Engineer: The target is a phage protein from Bacillaceae: MRATISEEWLQMIDEKIYLDLEIHVINKRLILSEKKGTKGYSKHLESIIKEKIEDRKRVSEFLRKNGIKVDDPIPEDEHFVEYHYSCKVDGGYKEGTMKYWKHALRYSLKKRLGKYFATRE

The starting nanobody, numbered sequentially along the chain: QVQLQESGGGLVQAGGSLRLSCTYSGQSLKDAFMGWFRQAPGKERETVATIVPDDDEAQYADAVKGRFTISRDNAKDTVYLEMNSLKPEDTAVYYCASLTDRHYNLNGLNWGQGTQVTVSS

Every structure and binding effect here is a computational call, not a measurement.

The first step is Pro53→Gly/Gln59→Asn/Arg102→Ser. Pro53 rests on target Tyr107, Gln59 meets target His103 and Arg106, and Arg102 has a backbone hydrogen bond with target Ser108. How well does this binder bind?

Analyst: Probably less well than before. No reliable pose emerges, so the contacts cannot explain why.

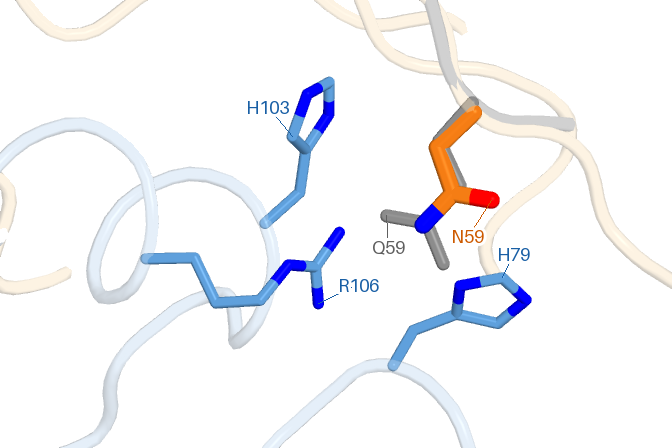
Gln59→Asn near target His103 and Arg106, with the old side chain gray, the new one orange and the target blue. In every panel, a dashed line is a polar contact in that particular model; some don't hold up in repeat predictions, and the text doesn't count them.

Engineer: Asp54 bonds to target Tyr107 and Lys111, the binder's His103 meets target Asp14 and Tyr18, and Asn105 touches target Met98. With Asp54→Glu/His103→Tyr/Asn105→Arg, would binding get stronger?

Analyst: Yes, it is predicted to, and this becomes the parent sequence. Tyr103 extends to target Gln11 and hydrogen-bonds to Glu15, while Arg105 forms salt bridges with target Glu7 and Asp14. Glu54 only grazes target Tyr107, so the gain plausibly comes from engaging that acidic helix.

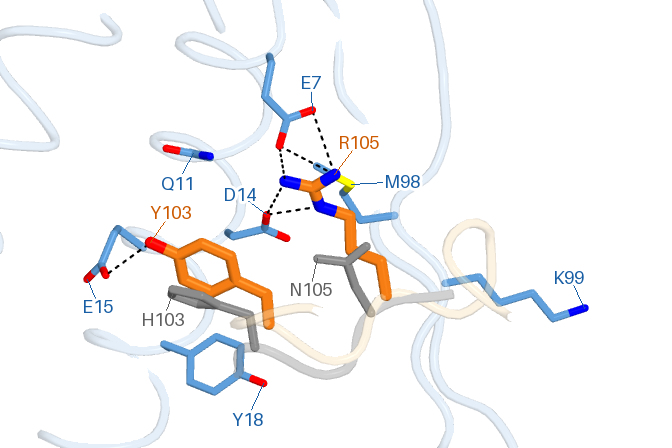
His103→Tyr/Asn105→Arg beside target Glu7, Asp14, Glu15 and Tyr18.

Engineer: Asp55 pairs with target Lys110, Tyr104 lies against target Ala104, Tyr107 and Ser108, and Asn107 has no steady partner. Briefly: Asp55→Gly/Tyr104→Asn/Asn107→Asp and binding?

Analyst: Impairs it, by prediction. Gly55 loses the salt bridge, Asn104 gains hydrogen bonds but leaves target Tyr107, and Asp107 stays unengaged. The new bonds may not repay the lost charge pairing and aromatic packing.

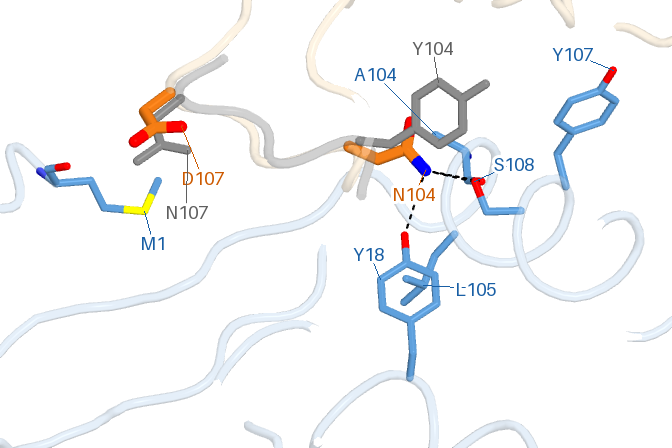
Tyr104→Asn/Asn107→Asp with target Tyr18, Ala104, Tyr107 and Ser108.

Engineer: Thr50 touches target Trp101 and His103, hydrogen-bonding to the latter. How does binding fare after Thr50→Val?

Analyst: It is probably weaker. Valine keeps only Trp101, and the binder's Val52 also loses target His103. Valine is similar in size but lacks the hydroxyl, suggesting that polarity suits this spot.

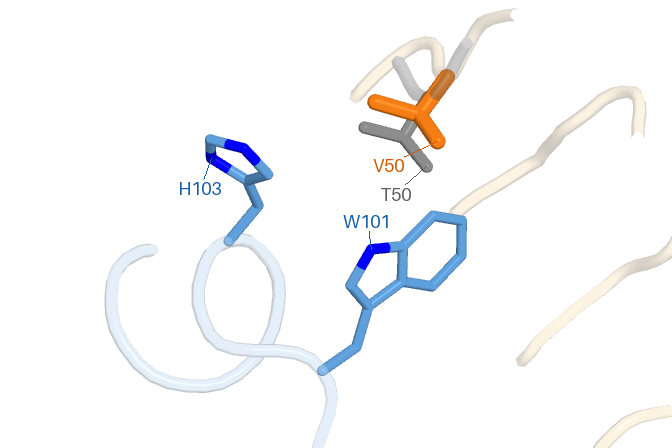
Thr50→Val beside target Trp101 and His103.

Engineer: Val52 contacts target His103 and Tyr107, Tyr103 lies along the acidic helix, and Tyr104 covers target Ala104, Tyr107 and Ser108. Would Val52→Ala/Tyr103→Asn/Tyr104→Trp strengthen binding?

Analyst: No, it is expected to weaken instead. On the target, Ala52 loses His103, Asn103 loses Gln11 and Glu15, and Trp104 loses Ser108. Reduced coverage may outweigh the contacts gained elsewhere.

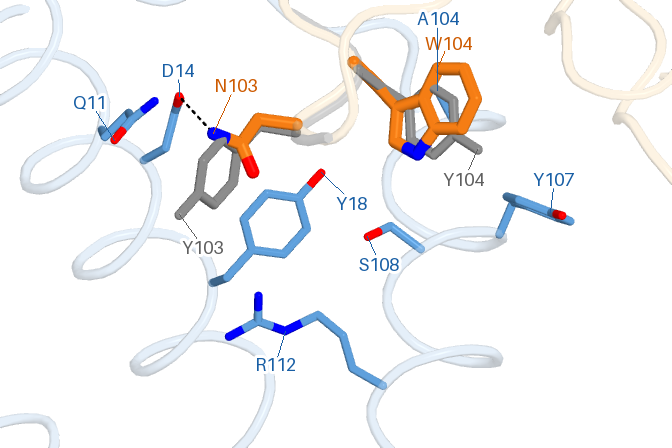
Tyr103→Asn/Tyr104→Trp near target Asp14, Tyr18, Ala104 and Tyr107.

Engineer: Arg102 now pairs with target Glu15, Tyr104 sits as before, and Leu106 touches target Phe80, Lys99 and Trp101. What does Arg102→Pro/Tyr104→Ile/Leu106→Ala do?

Analyst: It greatly impairs predicted binding. Pro102 loses the salt bridge, and Tyr103 also lets go of target Glu15. Ile104 keeps only target Ala104, while Ala106 trades target Trp101 for Tyr100. The weakened hold on both helices is a likely cause, though no substitution is isolated.

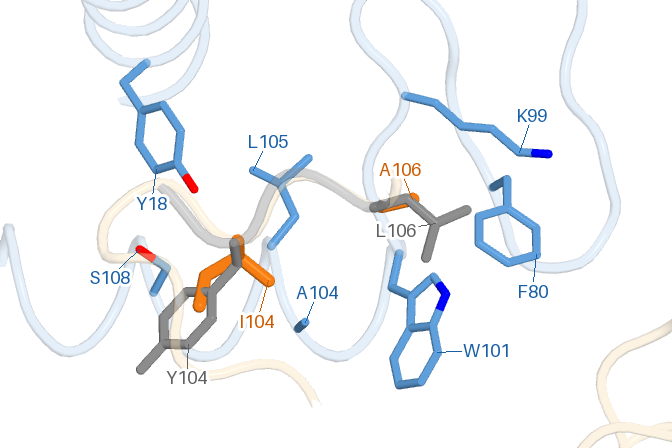
Tyr104→Ile/Leu106→Ala with target Phe80, Lys99, Trp101 and Ala104.

Engineer: Phe33 sits against target Trp101, His103 and Ala104, Val52 against His103 and Tyr107, and Glu54 grazes Tyr107. After Phe33→Val/Val52→Asp/Glu54→Asp, how well does it bind?

Analyst: Probably better, making this the parent sequence. Asp52 forms salt bridges with target Arg106 and Lys110, Asp54 hydrogen-bonds to target Tyr107, and Val33 trades target His103 for Tyr107. Framework Glu46 and Thr47 gain contacts with target His79. Matching the basic patch plausibly helps, even though Thr50 loses its hydrogen bond.

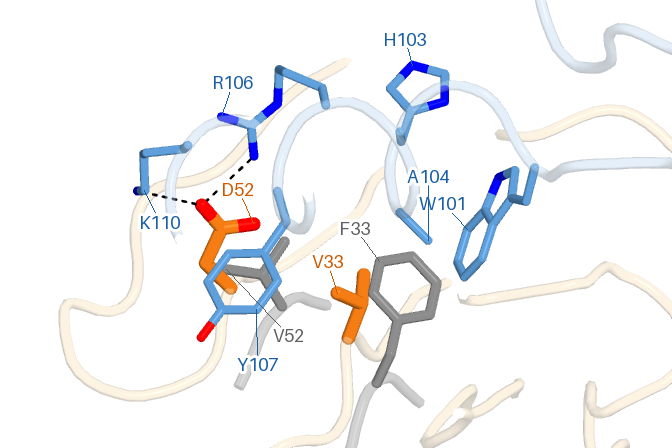
Phe33→Val/Val52→Asp near target Trp101, Arg106, Tyr107 and Lys110.

Engineer: Val33 touches target Trp101, Ala104 and Tyr107. Would Val33→Phe alone make binding stronger?

Analyst: No, the prediction is weaker. The ring adds target His103 and Thr50 regains its bond, but framework Phe37 loses target Phe80, and Glu46 and Thr47 lose contacts with target His79. The extra bulk may keep the framework from settling.

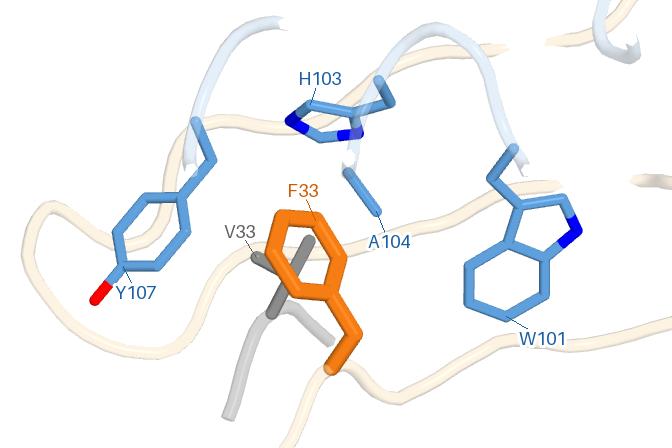
Val33→Phe beside target Trp101, His103, Ala104 and Tyr107.

Engineer: Leu106 contacts target Phe80, Lys99, Tyr100 and Trp101, with a backbone-to-backbone hydrogen bond to Lys99. Leu106→Ala and binding?

Analyst: Improves it, as modelled, so it joins the parent sequence. Alanine gives up Trp101 but keeps the rest, and the binder's Leu109 reaches target Phe80. A small side chain may let CDR3 sit closer. The earlier drop involving this substitution therefore probably came from its companions.

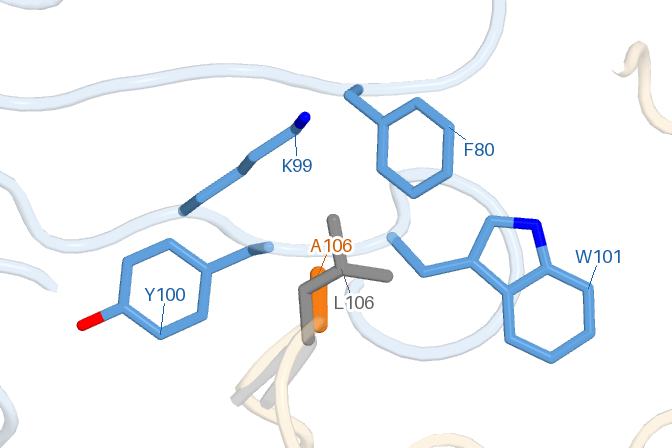
Leu106→Ala beside target Phe80, Lys99, Tyr100 and Trp101.

Engineer: Asp52 pairs with target Arg106 and Lys110 and touches Tyr107. How well does it bind after Asp52→Leu?

Analyst: Probably less well. Leucine lies against target His103 and Tyr107, but both salt bridges vanish, along with some framework contacts to target His79. Hydrophobic contact seems a poor replacement for charge here.

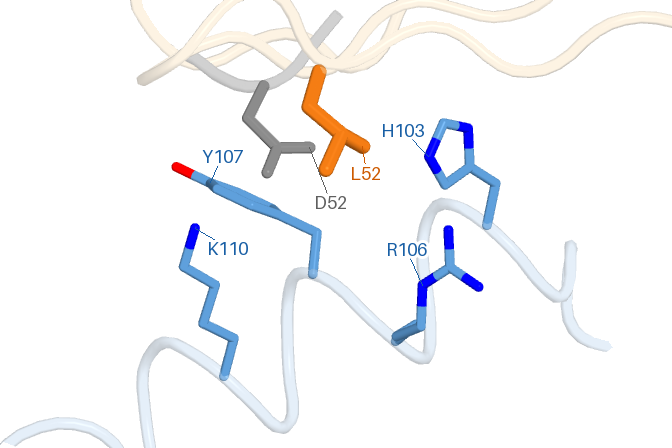
Asp52→Leu near target His103, Arg106, Tyr107 and Lys110.

Engineer: Val33 touches target Trp101, Ala104 and Tyr107, Pro53 rests on Tyr107, and Ala106 sits by target Phe80, Lys99 and Tyr100. Would Val33→Gln/Pro53→Gln/Ala106→Val strengthen binding?

Analyst: No, it is predicted to weaken sharply. Gln33 hydrogen-bonds to target His103 but leaves Trp101 and Ala104, while Gln53 keeps Tyr107. Val106 reaches target Trp101, and Leu109 loses target Phe80. Polarity at 33 and bulk at 106 may both disturb the packing.

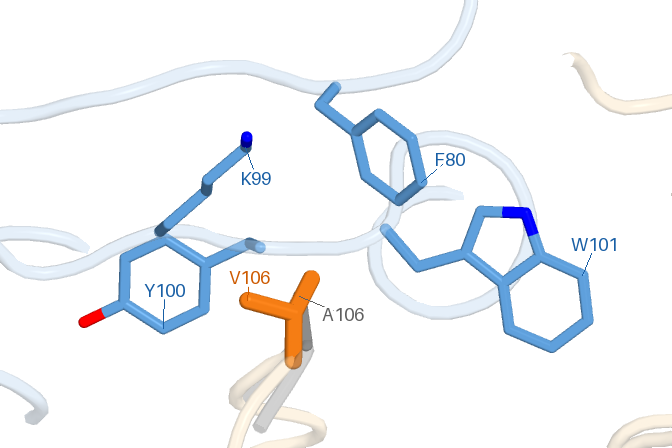
Ala106→Val beside target Phe80, Lys99, Tyr100 and Trp101.

Engineer: Thr50 touches target Trp101 and His103, Asp52 holds the basic patch, and Tyr104 covers target Ala104, Tyr107 and Ser108. What about Thr50→Ile/Asp52→Glu/Tyr104→Arg?

Analyst: Computed binding is far worse. Ile50 adds target Ala104, but Glu52 makes neither salt bridge despite its charge, Arg104 swaps packing for hydrogen bonds, and Val33 loses its packing partners. The larger or longer side chains may push the surfaces out of register.

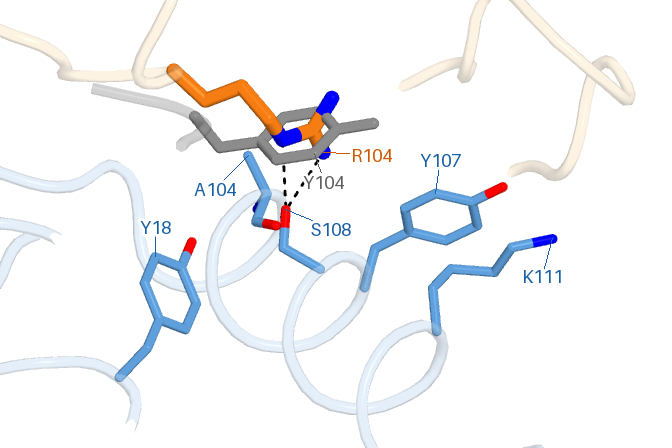
Tyr104→Arg near target Ala104, Tyr107 and Ser108.

Engineer: Val33 sits among target Trp101, Ala104 and Tyr107, Asp54 hydrogen-bonds to Tyr107, and Leu109 touches target Phe80 and Trp101. How does Val33→Ala/Asp54→Pro/Leu109→Asn bind?

Analyst: Probably far less well. There is no dependable pose to inspect, though losing hydrophobic cover around target Trp101 could contribute.

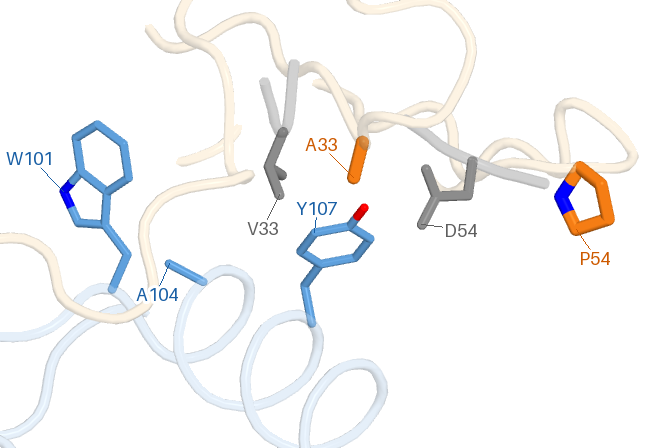
Val33→Ala/Asp54→Pro with target Trp101, Ala104 and Tyr107.

Engineer: Gly35 just brushes target Trp101, Asp52 pairs with target Arg106 and Lys110, and Tyr104 lies against target Ala104, Tyr107 and Ser108. Would Gly35→Asp/Asp52→Thr/Tyr104→Val bind more strongly?

Analyst: No, much weaker binding is expected. The pose is again uncertain, so contacts offer no explanation. Chemically, it puts a charge near target Trp101 and removes both an acid and an aromatic ring.

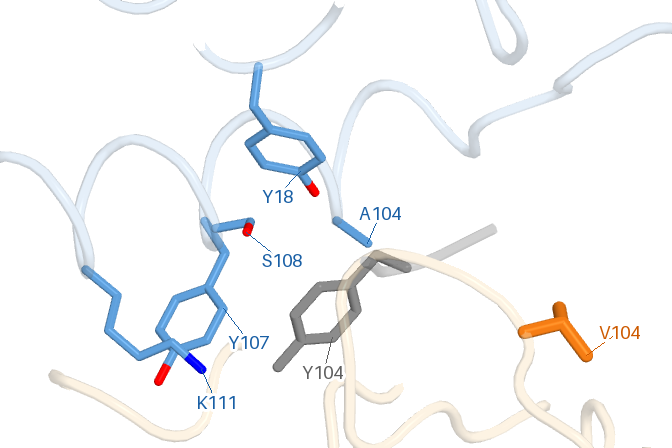
Tyr104→Val, overlaid on the parent sequence's pose, near target Ala104, Tyr107 and Ser108.

Engineer: Glu57 forms salt bridges with target Arg106 and Lys110. Briefly: Glu57→Gln and binding?

Analyst: Essentially no predicted effect, so the parent sequence stays. Gln57 hydrogen-bonds to Lys110. With the binder's Asp52 and Asp55 already serving that patch, this charge may be dispensable.

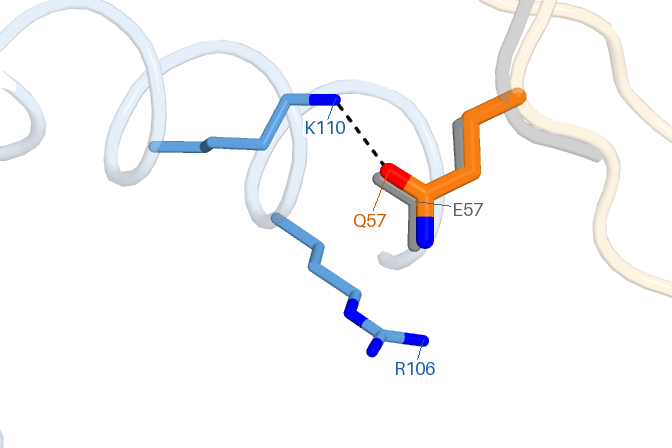
Glu57→Gln beside target Arg106 and Lys110.

Engineer: Which design is best overall?

Analyst: The one carrying Phe33→Val/Val52→Asp/His103→Tyr/Asn105→Arg/Leu106→Ala, with position 54 back at aspartate. It is predicted to bind far better than the start, with a confidently modelled interface: QVQLQESGGGLVQAGGSLRLSCTYSGQSLKDAVMGWFRQAPGKERETVATIDPDDDEAQYADAVKGRFTISRDNAKDTVYLEMNSLKPEDTAVYYCASLTDRYYRANGLNWGQGTQVTVSS

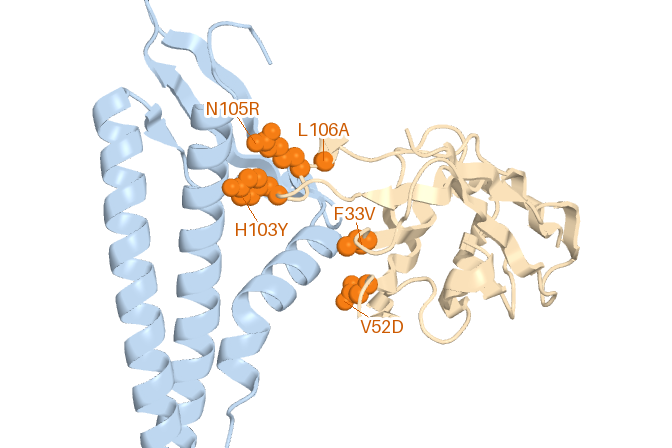
The final complex, target pale blue and binder pale orange, with side chains that differ from the start as orange spheres.

Engineer: What does this target want from a binder?

Analyst: The predictions favor a snug fit around target Phe80 and Trp101, with compact Val33 and Ala106, small polar Thr50, and hydrophobic Phe37 and Leu109. Target Arg106 and Lys110 suit aspartate at binder position 52, while 57 tolerates a neutral amide. The target's acidic helix suits Arg102, Tyr103 and Arg105, and its Tyr107 suits the binder's Tyr104, although those positions changed only in combinations.

The predictions argue against extra bulk at 33 or 106, valine at 50 and leucine at 52. Every variant that replaced Tyr104 also fared worse. Added local contacts seem not to help when they cost the framework its hold on target His79 and Phe80.